Designing a minibinder against a sterol-binding protein from Alphaproteobacteria

Target sequence: MSLDSIAAKIGERVAGAGFDKSVKFDLGEAGVIVIDGATVSTNNADADCTISMSKDDFESLVSGELDPTAAFMQGKMKVDGDMSAAMALSQVL

Starting binder: NEEEEEEEEEEEKALFNLALFLDVFLLLYLAMNGGKYSKEEREKIEEKYMKGFSEPRKKAFEKQKKIFEKLLN

Folding the sequences together gives this model.
């Protein structure tokens, strides 16, 4: 599954409800997914919350191979900015 | 067609797992602010957060909560 494919799927979910913040998944050289309000882009931009992790870890996470709590505890990501933006995004997914 | 159907299932699974990952941010937030909230206040916050969850998502979140508590101990 490509980053473009998951970005499009997120876009379908946020288009209806939207939210008042922005979240960026920063995968380094692999690219970004920026969710801003009711829109999603793979063009880099500033966001209220930035979650940085490797492409491999991101893929393992969405595939179900990497447990979310374990990922947090093992330090597989960095979270910068407003965590409430990430929690707000989860509410519309 | 079968390829289109399989891809859609993978995308739905991926979105569920991503949403669950973001749900764990609540657990992290409450742990970082543990001195600010009583046990009752944390439970109320969690209950409100889960109010709109599907049953599979509620079950998955409760599983994450148990894992989180175990790893903190």
């Amino acid at each position: 599954m490509s980053l473009d494919s998951i970005a499009a799927k997120i876009g379908e979910r946020v288009a209806g409800a939207g939210f008042d913040k922005s979240v960026k998944f920063d995968l380094g050289e692999a690219g970004v997914i920026v969710i801003d309000g009711a829109t999603v882009s793979t063009n880099n931009a500033d966001a209220d919350c930035t979650i940085s992790m490797s492409k491999d870890d991101f893929e393992s996470l969405v595939s179900g191979e990497l447990d979310p709590t374990a990922a947090f505890m093992q330090g597989k990501m960095k979270v910068d900015g407003d965590m409430s933006a990430a929690m707000a995004l989860s509410q519309v997914l | 067609n079968e390829e289109e159907e399989e891809e859609e299932e993978e995308e739905e699974k991926a979105l569920f797992n991503l949403a669950l990952f973001l749900d764990v941010f609540l657990l992290l937030y409450l742990a970082m602010n543990g001195g600010k909230y009583s046990k009752e206040e944390r439970e109320k916050i969690e209950e409100k957060y889960m109010k709109g969850f599907s049953e599979p998502r509620k079950k998955a979140f409760e599983k994450q909560k148990k894992i989180f508590e175990k790893l903190l101990n």

Nothing here is measured in a laboratory: the structures are computed, and each outcome is judged from a computed score for the interface.

Trial 1. With the starting binder as the reference, the best design so far, what follows from E8D in its first helix and L71F in its third? Prediction: Binding is unchanged. The shorter D8 gives up a salt bridge to target K9. F71 keeps leucine's contact with target M73 and adds T69, but binder L72 loses M73. Neither substitution is kept.

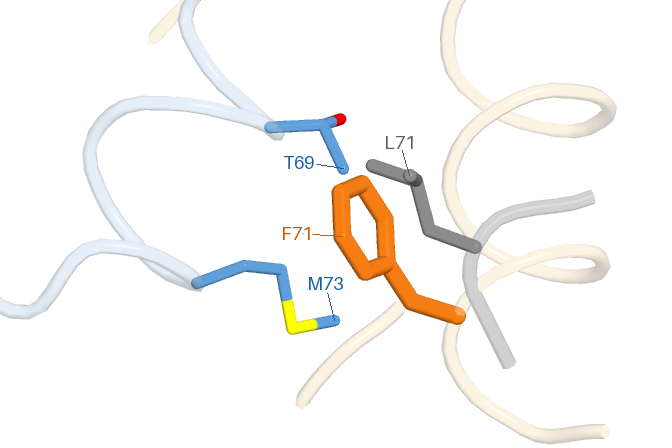
L71F beside target T69 and M73, with the old side chain in gray, the new one in orange and target residues in blue. The close-ups each come from a single predicted structure, whose polar contacts are dashed; the text follows the consensus of the predictions, so the two can differ.

Trial 2. What does N17R do in the binder's first helix? Prediction: Binding stays about level, and the reference stands. N17 lies against target V62 and hydrogen-bonds to its backbone. The longer arginine does the same and extends to target S63 and G64. It also bonds to the S63 backbone, while binder K13 stops doing so, which may make this an even exchange.

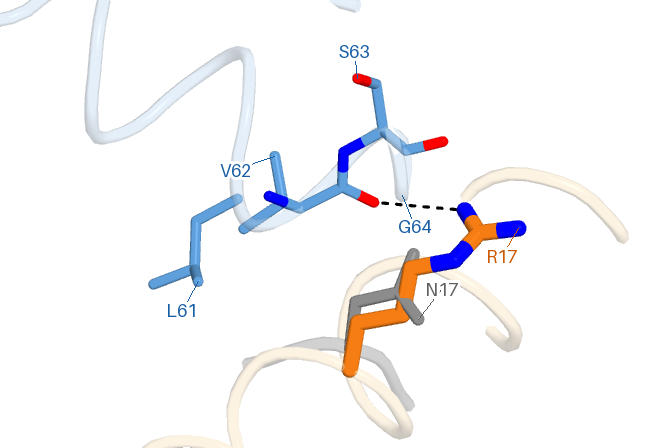
N17R with target L61, V62, S63 and G64.

Trial 3. How does the binder fare with N17L and Y29M, both in its first helix? Prediction: No change in affinity is expected. L17 rests on target V62 and S63, but its nonpolar side chain cannot make asparagine's hydrogen bond. M29 gives up tyrosine's contact with target M87 and only grazes M83. Both lost interactions look dispensable, and neither substitution is carried forward.

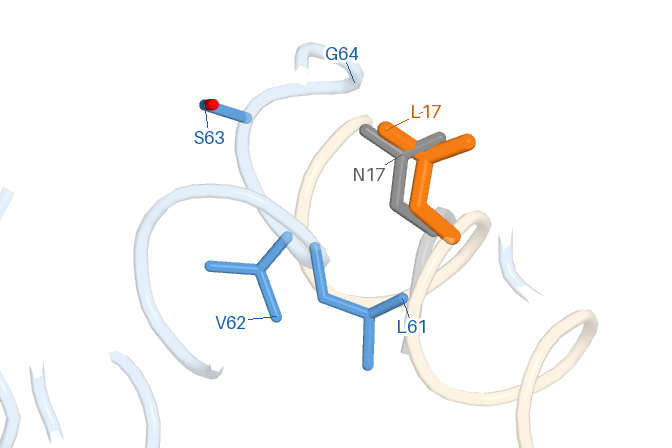
N17L with target L61, V62, S63 and G64.

Trial 4. What happens when E8D and E11N shorten two side chains early in the binder's first helix? Prediction: Binding is unchanged, so the reference remains. This time D8 holds the salt bridge to target K9. N11 still touches K9 but loses glutamate's contact with target M1 and its hydrogen bond to S5. These probably count for little, as is common where water competes for polar groups.

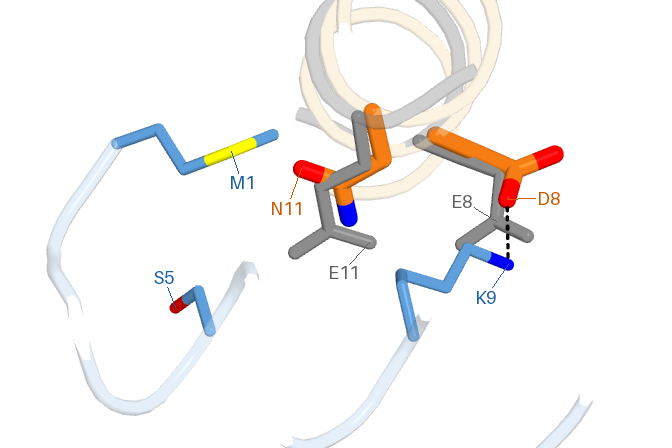
E11N and E8D with target M1, S5 and K9.

Trial 5. What is the effect of L15M with D23G in the binder's first helix? Prediction: The variant ties with the reference and is set aside. Methionine, also hydrophobic, keeps leucine's contacts with target K9, I10 and R13 but misses L93. Glycine has no side chain to replace aspartate's hydrogen bond to target S90. The backbone of binder A19 now bonds to S90, perhaps compensating.

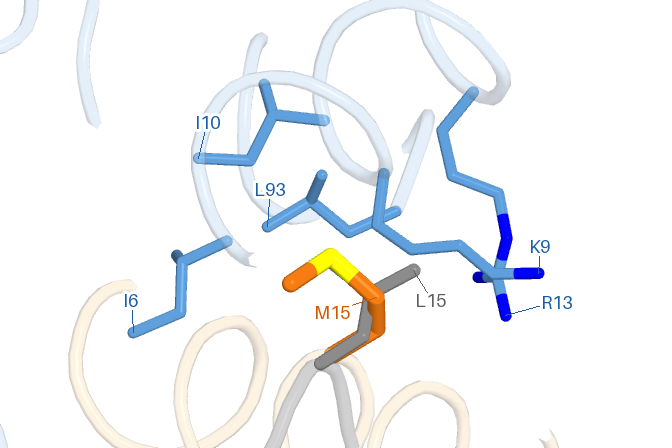
L15M with target I6, K9, I10, R13 and L93.

Trial 6. How does L20W, midway along the binder's first helix, affect the complex? Prediction: The variant binds more weakly and is dropped. Tryptophan lies against target P68, as leucine does, and finds no additional partner. Its neighbors rearrange: binder L18 exchanges target V62 for L61, and binder F21 exchanges target I51 for L66. The bulky ring may shift the helix into a poorer fit.

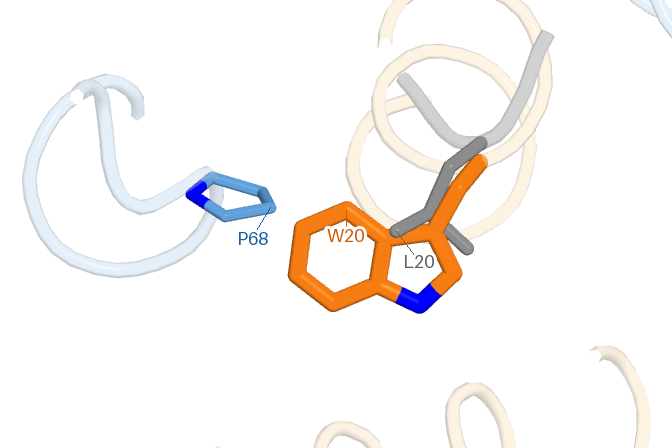
L20W with target P68.

Trial 7. What comes of E8H near the start of the binder? Prediction: Binding is essentially unchanged, and the reference stays. Histidine lacks glutamate's negative charge, so the salt bridge to target K9 gives way to a glancing contact. With no other substitution present, this is good evidence that the charge pair contributes little in the model.

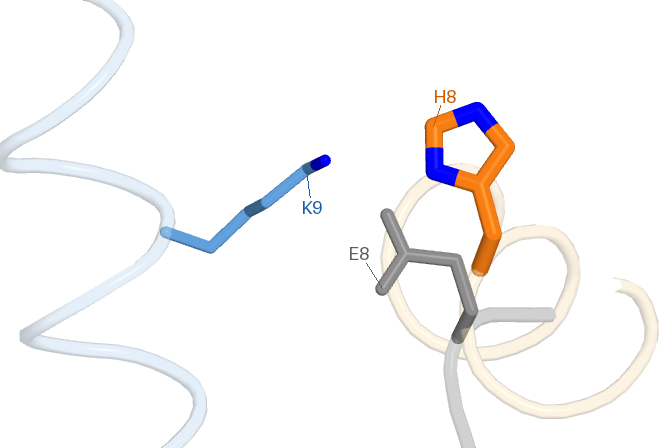
E8H with target K9.

Trial 8. How do E11A and L22K play out in the binder's first helix? Prediction: The pair is expected to reduce affinity and is not kept. A11 touches only target K9, losing M1 and S5. K22 leaves leucine's partners, target L89 and S90, for Q91, while binder L18 and F25 lose target I10 and I51, respectively. Since trial 4 tolerates similar losses at position 11, the likelier cause is a charge in a hydrophobic site, though the two substitutions are not separated.

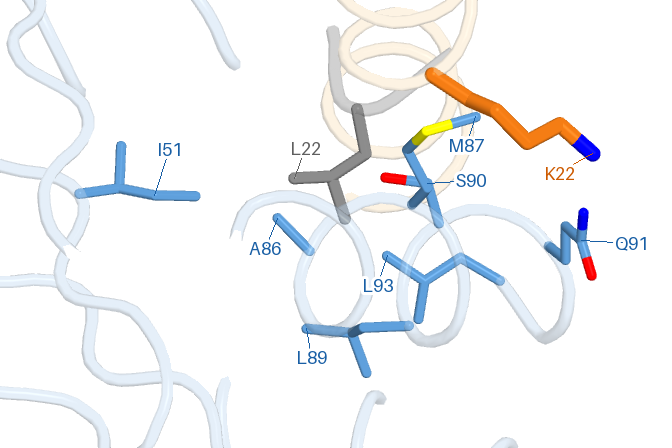
L22K with target I51, A86, M87, L89, S90, Q91 and L93.

Trial 9. What if the binder's first helix carries E7A and E8D? Prediction: Affinity is about the same, leaving the reference in place. Position 7 has no lasting contact with the target as either glutamate or alanine. D8 loses the salt bridge to target K9 and forms nothing stable instead. This end of the helix appears peripheral to the interface.

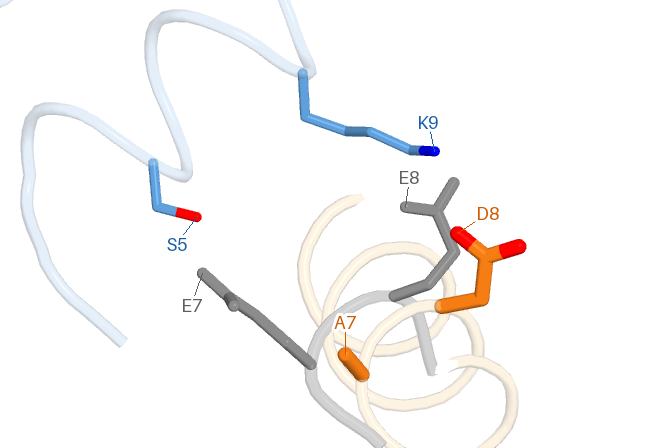
E8D and E7A with target S5 and K9.

Trial 10. What results from V24W in the binder's first helix together with Q64E in its third? Prediction: Binding is improved, and this variant becomes the reference. Valine touches only target F72, whereas W24 spreads across P68, T69, F72 and M77 and hydrogen-bonds to T69. E64 retains glutamine's contact with target P68 and its bonds to T69, but trades a hydrogen bond to D67 for an unfavorable meeting of negative charges. Fuller coverage of this largely nonpolar patch could explain the gain, although neither substitution is tested alone.

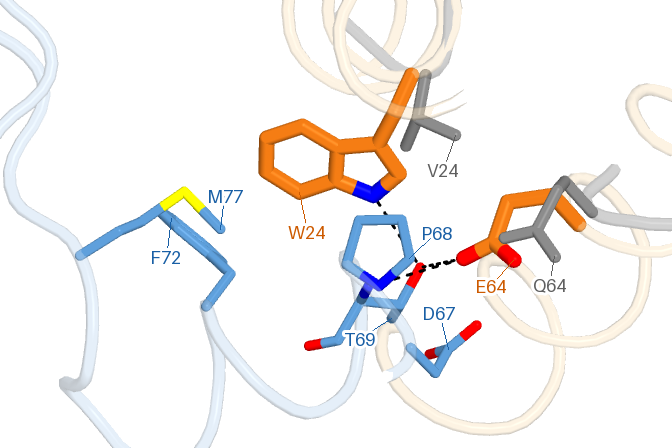
Q64E and V24W with target D67, P68, T69, F72 and M77.

Trial 11. How does the new reference respond to F21K and F25K, a turn apart on its first helix? Prediction: Binding is greatly reduced, and the pair is discarded. In the reference, binder F21 nestles among target F25, I51, M53, L61, P68 and M77, and binder F25 meets target I51, V79, M83 and A86. With lysines, the binder has no reliable modelled placement. Burying two charges among these hydrophobic residues is probably too costly, but the share of each is unknown.

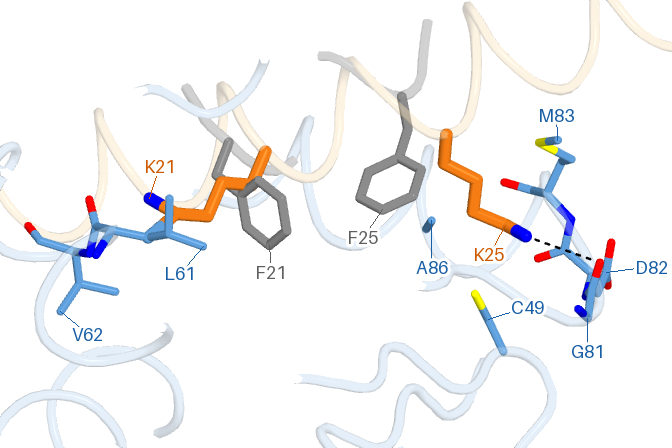
F21K and F25K with target residues including L61, V62, M83 and A86.

Trial 12. Where do W24E and L26F, both in the binder's first helix, leave the design? Prediction: It is level with the reference by the score, so neither is adopted. E24 loses target M77 but still lies along P68, T69 and F72 and hydrogen-bonds to T69. F26 meets target M87, as leucine does. Unless F26 masks a loss, reaching T69 may matter more at position 24 than having an aromatic ring.

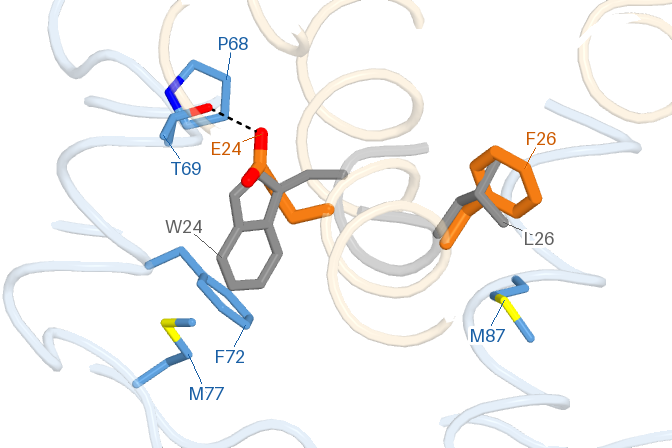
W24E and L26F with target P68, T69, F72, M77 and M87.

Trial 13. What does the binder substitution N17R do now that W24 and E64 are present? Prediction: Binding is again unchanged, and N17 stays. Arginine touches target V62 and S63, bonding to the backbone of S63 where asparagine bonds to that of V62. This edge of the site seems to accept varied side chains without rewarding them.

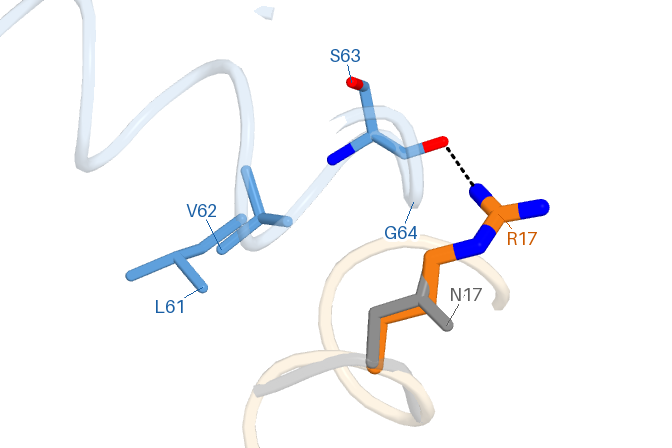
N17R with target L61, V62, S63 and G64.

Trial 14. What difference does L22M make in the binder's first helix? Prediction: Affinity holds steady, and the reference is retained. Methionine contacts the same target residues as leucine: F25, A86, L89 and S90. Set beside the lysine of trial 8, this suggests that the position needs hydrophobic character more than one exact shape.

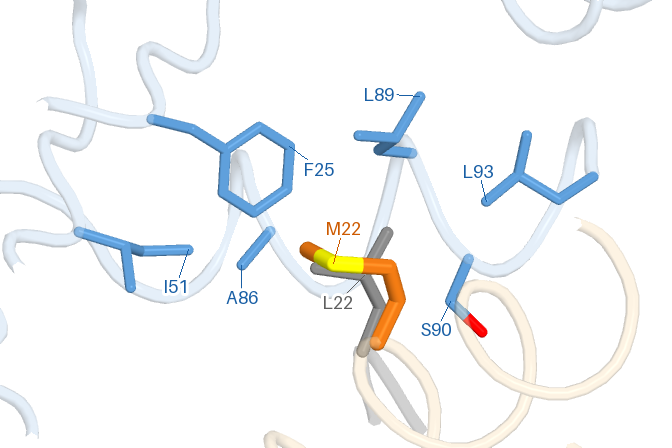
L22M with target F25, I51, A86, L89, S90 and L93.

Trial 15. What is the outcome of L18Q in the binder's first helix combined with L71Y in its third? Prediction: The variant binds far more weakly and is rejected. In the reference, L18 sits among target I10, F25, V62 and L93, while L71 touches target T69 and M73. The variant cannot be placed on the target with confidence. Trial 1 tolerates a ring at position 71, so suspicion falls on glutamine's polar amide in nonpolar surroundings, without clearing tyrosine.

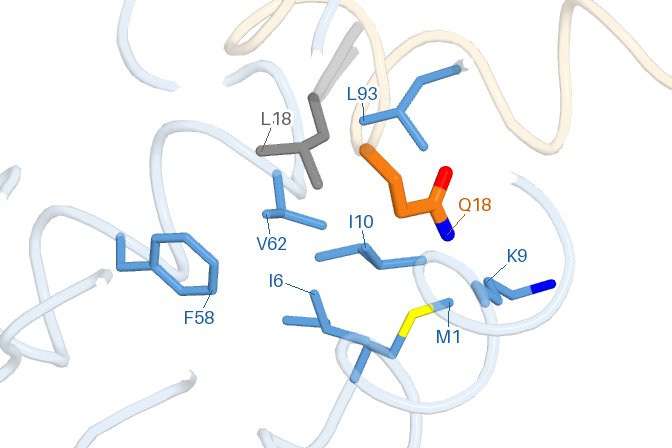
L18Q with target residues including I6, I10, F58, V62 and L93.

Trial 16. What happens when Y49F removes a hydroxyl group from the binder's second helix? Prediction: The substitution is expected to enhance affinity, and it joins the reference. Tyrosine hydrogen-bonds to target S90 and the backbone of M87. Phenylalanine loses both bonds but keeps the packing against target M87 and Q91 and the bond from its own backbone to Q91. The contacts alone do not explain the gain; perhaps the hydroxyl's bonds fail to repay the cost of shedding water.

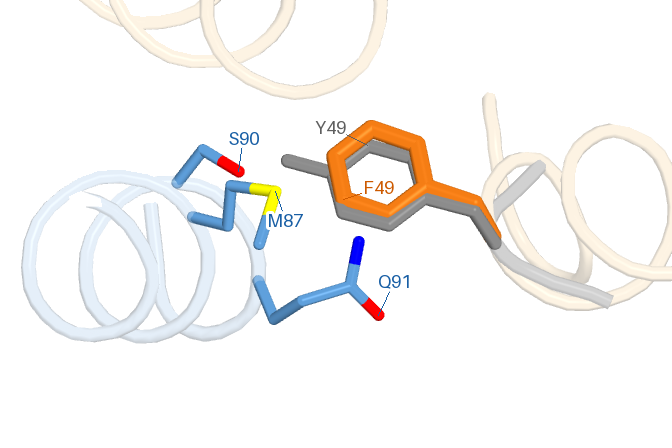
Y49F with target M87, S90 and Q91.

Trial 17. How does F25L in the binder's first helix compare with this reference? Prediction: Binding is about the same, and phenylalanine is kept. The smaller leucine touches target M83 but no longer reaches I51, V79 or A86. Alongside trial 11, this hints that staying hydrophobic matters more here than filling the whole space.

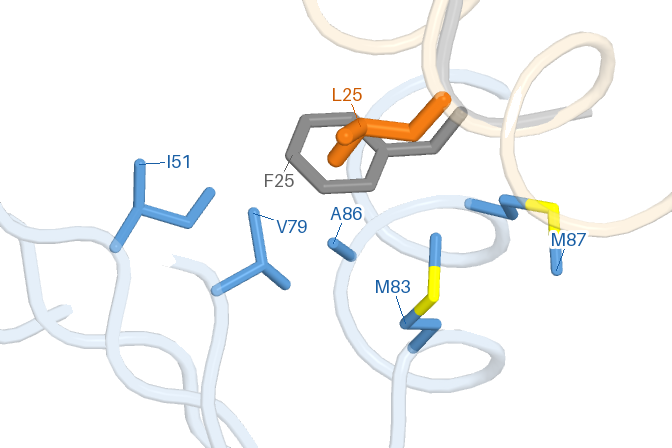
F25L with target I51, V79, M83, A86 and M87.

Trial 18. What follows from L18I in the binder's first helix? Prediction: No real change in affinity is expected, so leucine remains. Isoleucine, branched closer to the backbone, keeps target V62 but loses I6, I10, F25 and L93. Because that loss is tolerated, any harm from glutamine in trial 15 more plausibly comes from polarity than from missing contacts.

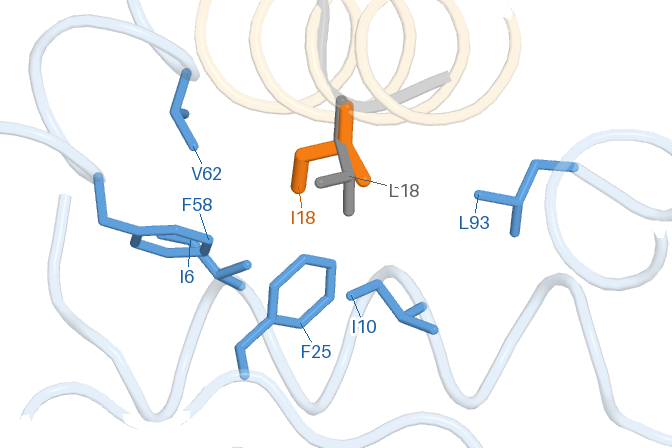
L18I with target I6, I10, F25, F58, V62 and L93.

The best design overall comes from trial 16. It carries V24W, Q64E and Y49F and is predicted to bind far more tightly than the starting binder.

Final binder: NEEEEEEEEEEEKALFNLALFLDWFLLLYLAMNGGKYSKEEREKIEEKFMKGFSEPRKKAFEKEKKIFEKLLN

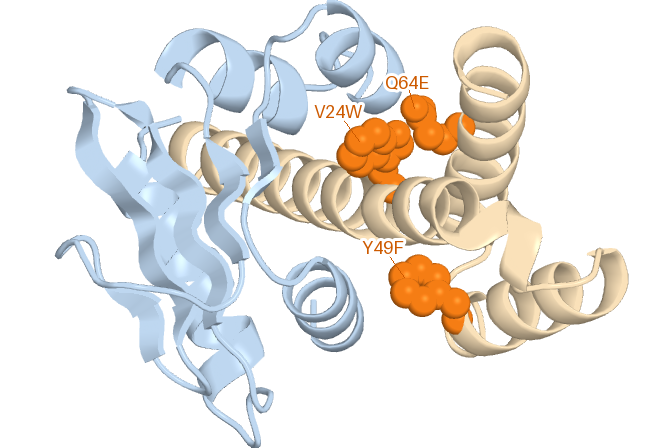
The final complex, with the target in pale blue, the binder in pale orange and the side chains that differ from the start as orange spheres.

The predictions favor a hydrophobic helix face, formed by binder positions 18, 21, 22 and 25, against the target's nonpolar surface around I10, F25, I51, L61, V62, M83 and L89. Isoleucine at 18, methionine at 22 and leucine at 25 are each tolerated. Every variant with a charged or polar residue on this face is predicted to bind more weakly, although each carries two substitutions.

On the flanks, the predictions favor phenylalanine over tyrosine at binder position 49, beside target M87 and Q91. They also favor W24 with E64 around target P68, T69 and F72, where a long side chain at 24 that bonds to T69 may be enough. Polar contacts from binder positions 8, 11, 17 and 23 appear optional. The changes to avoid are tryptophan at binder position 20 and charge or polarity on the hydrophobic face.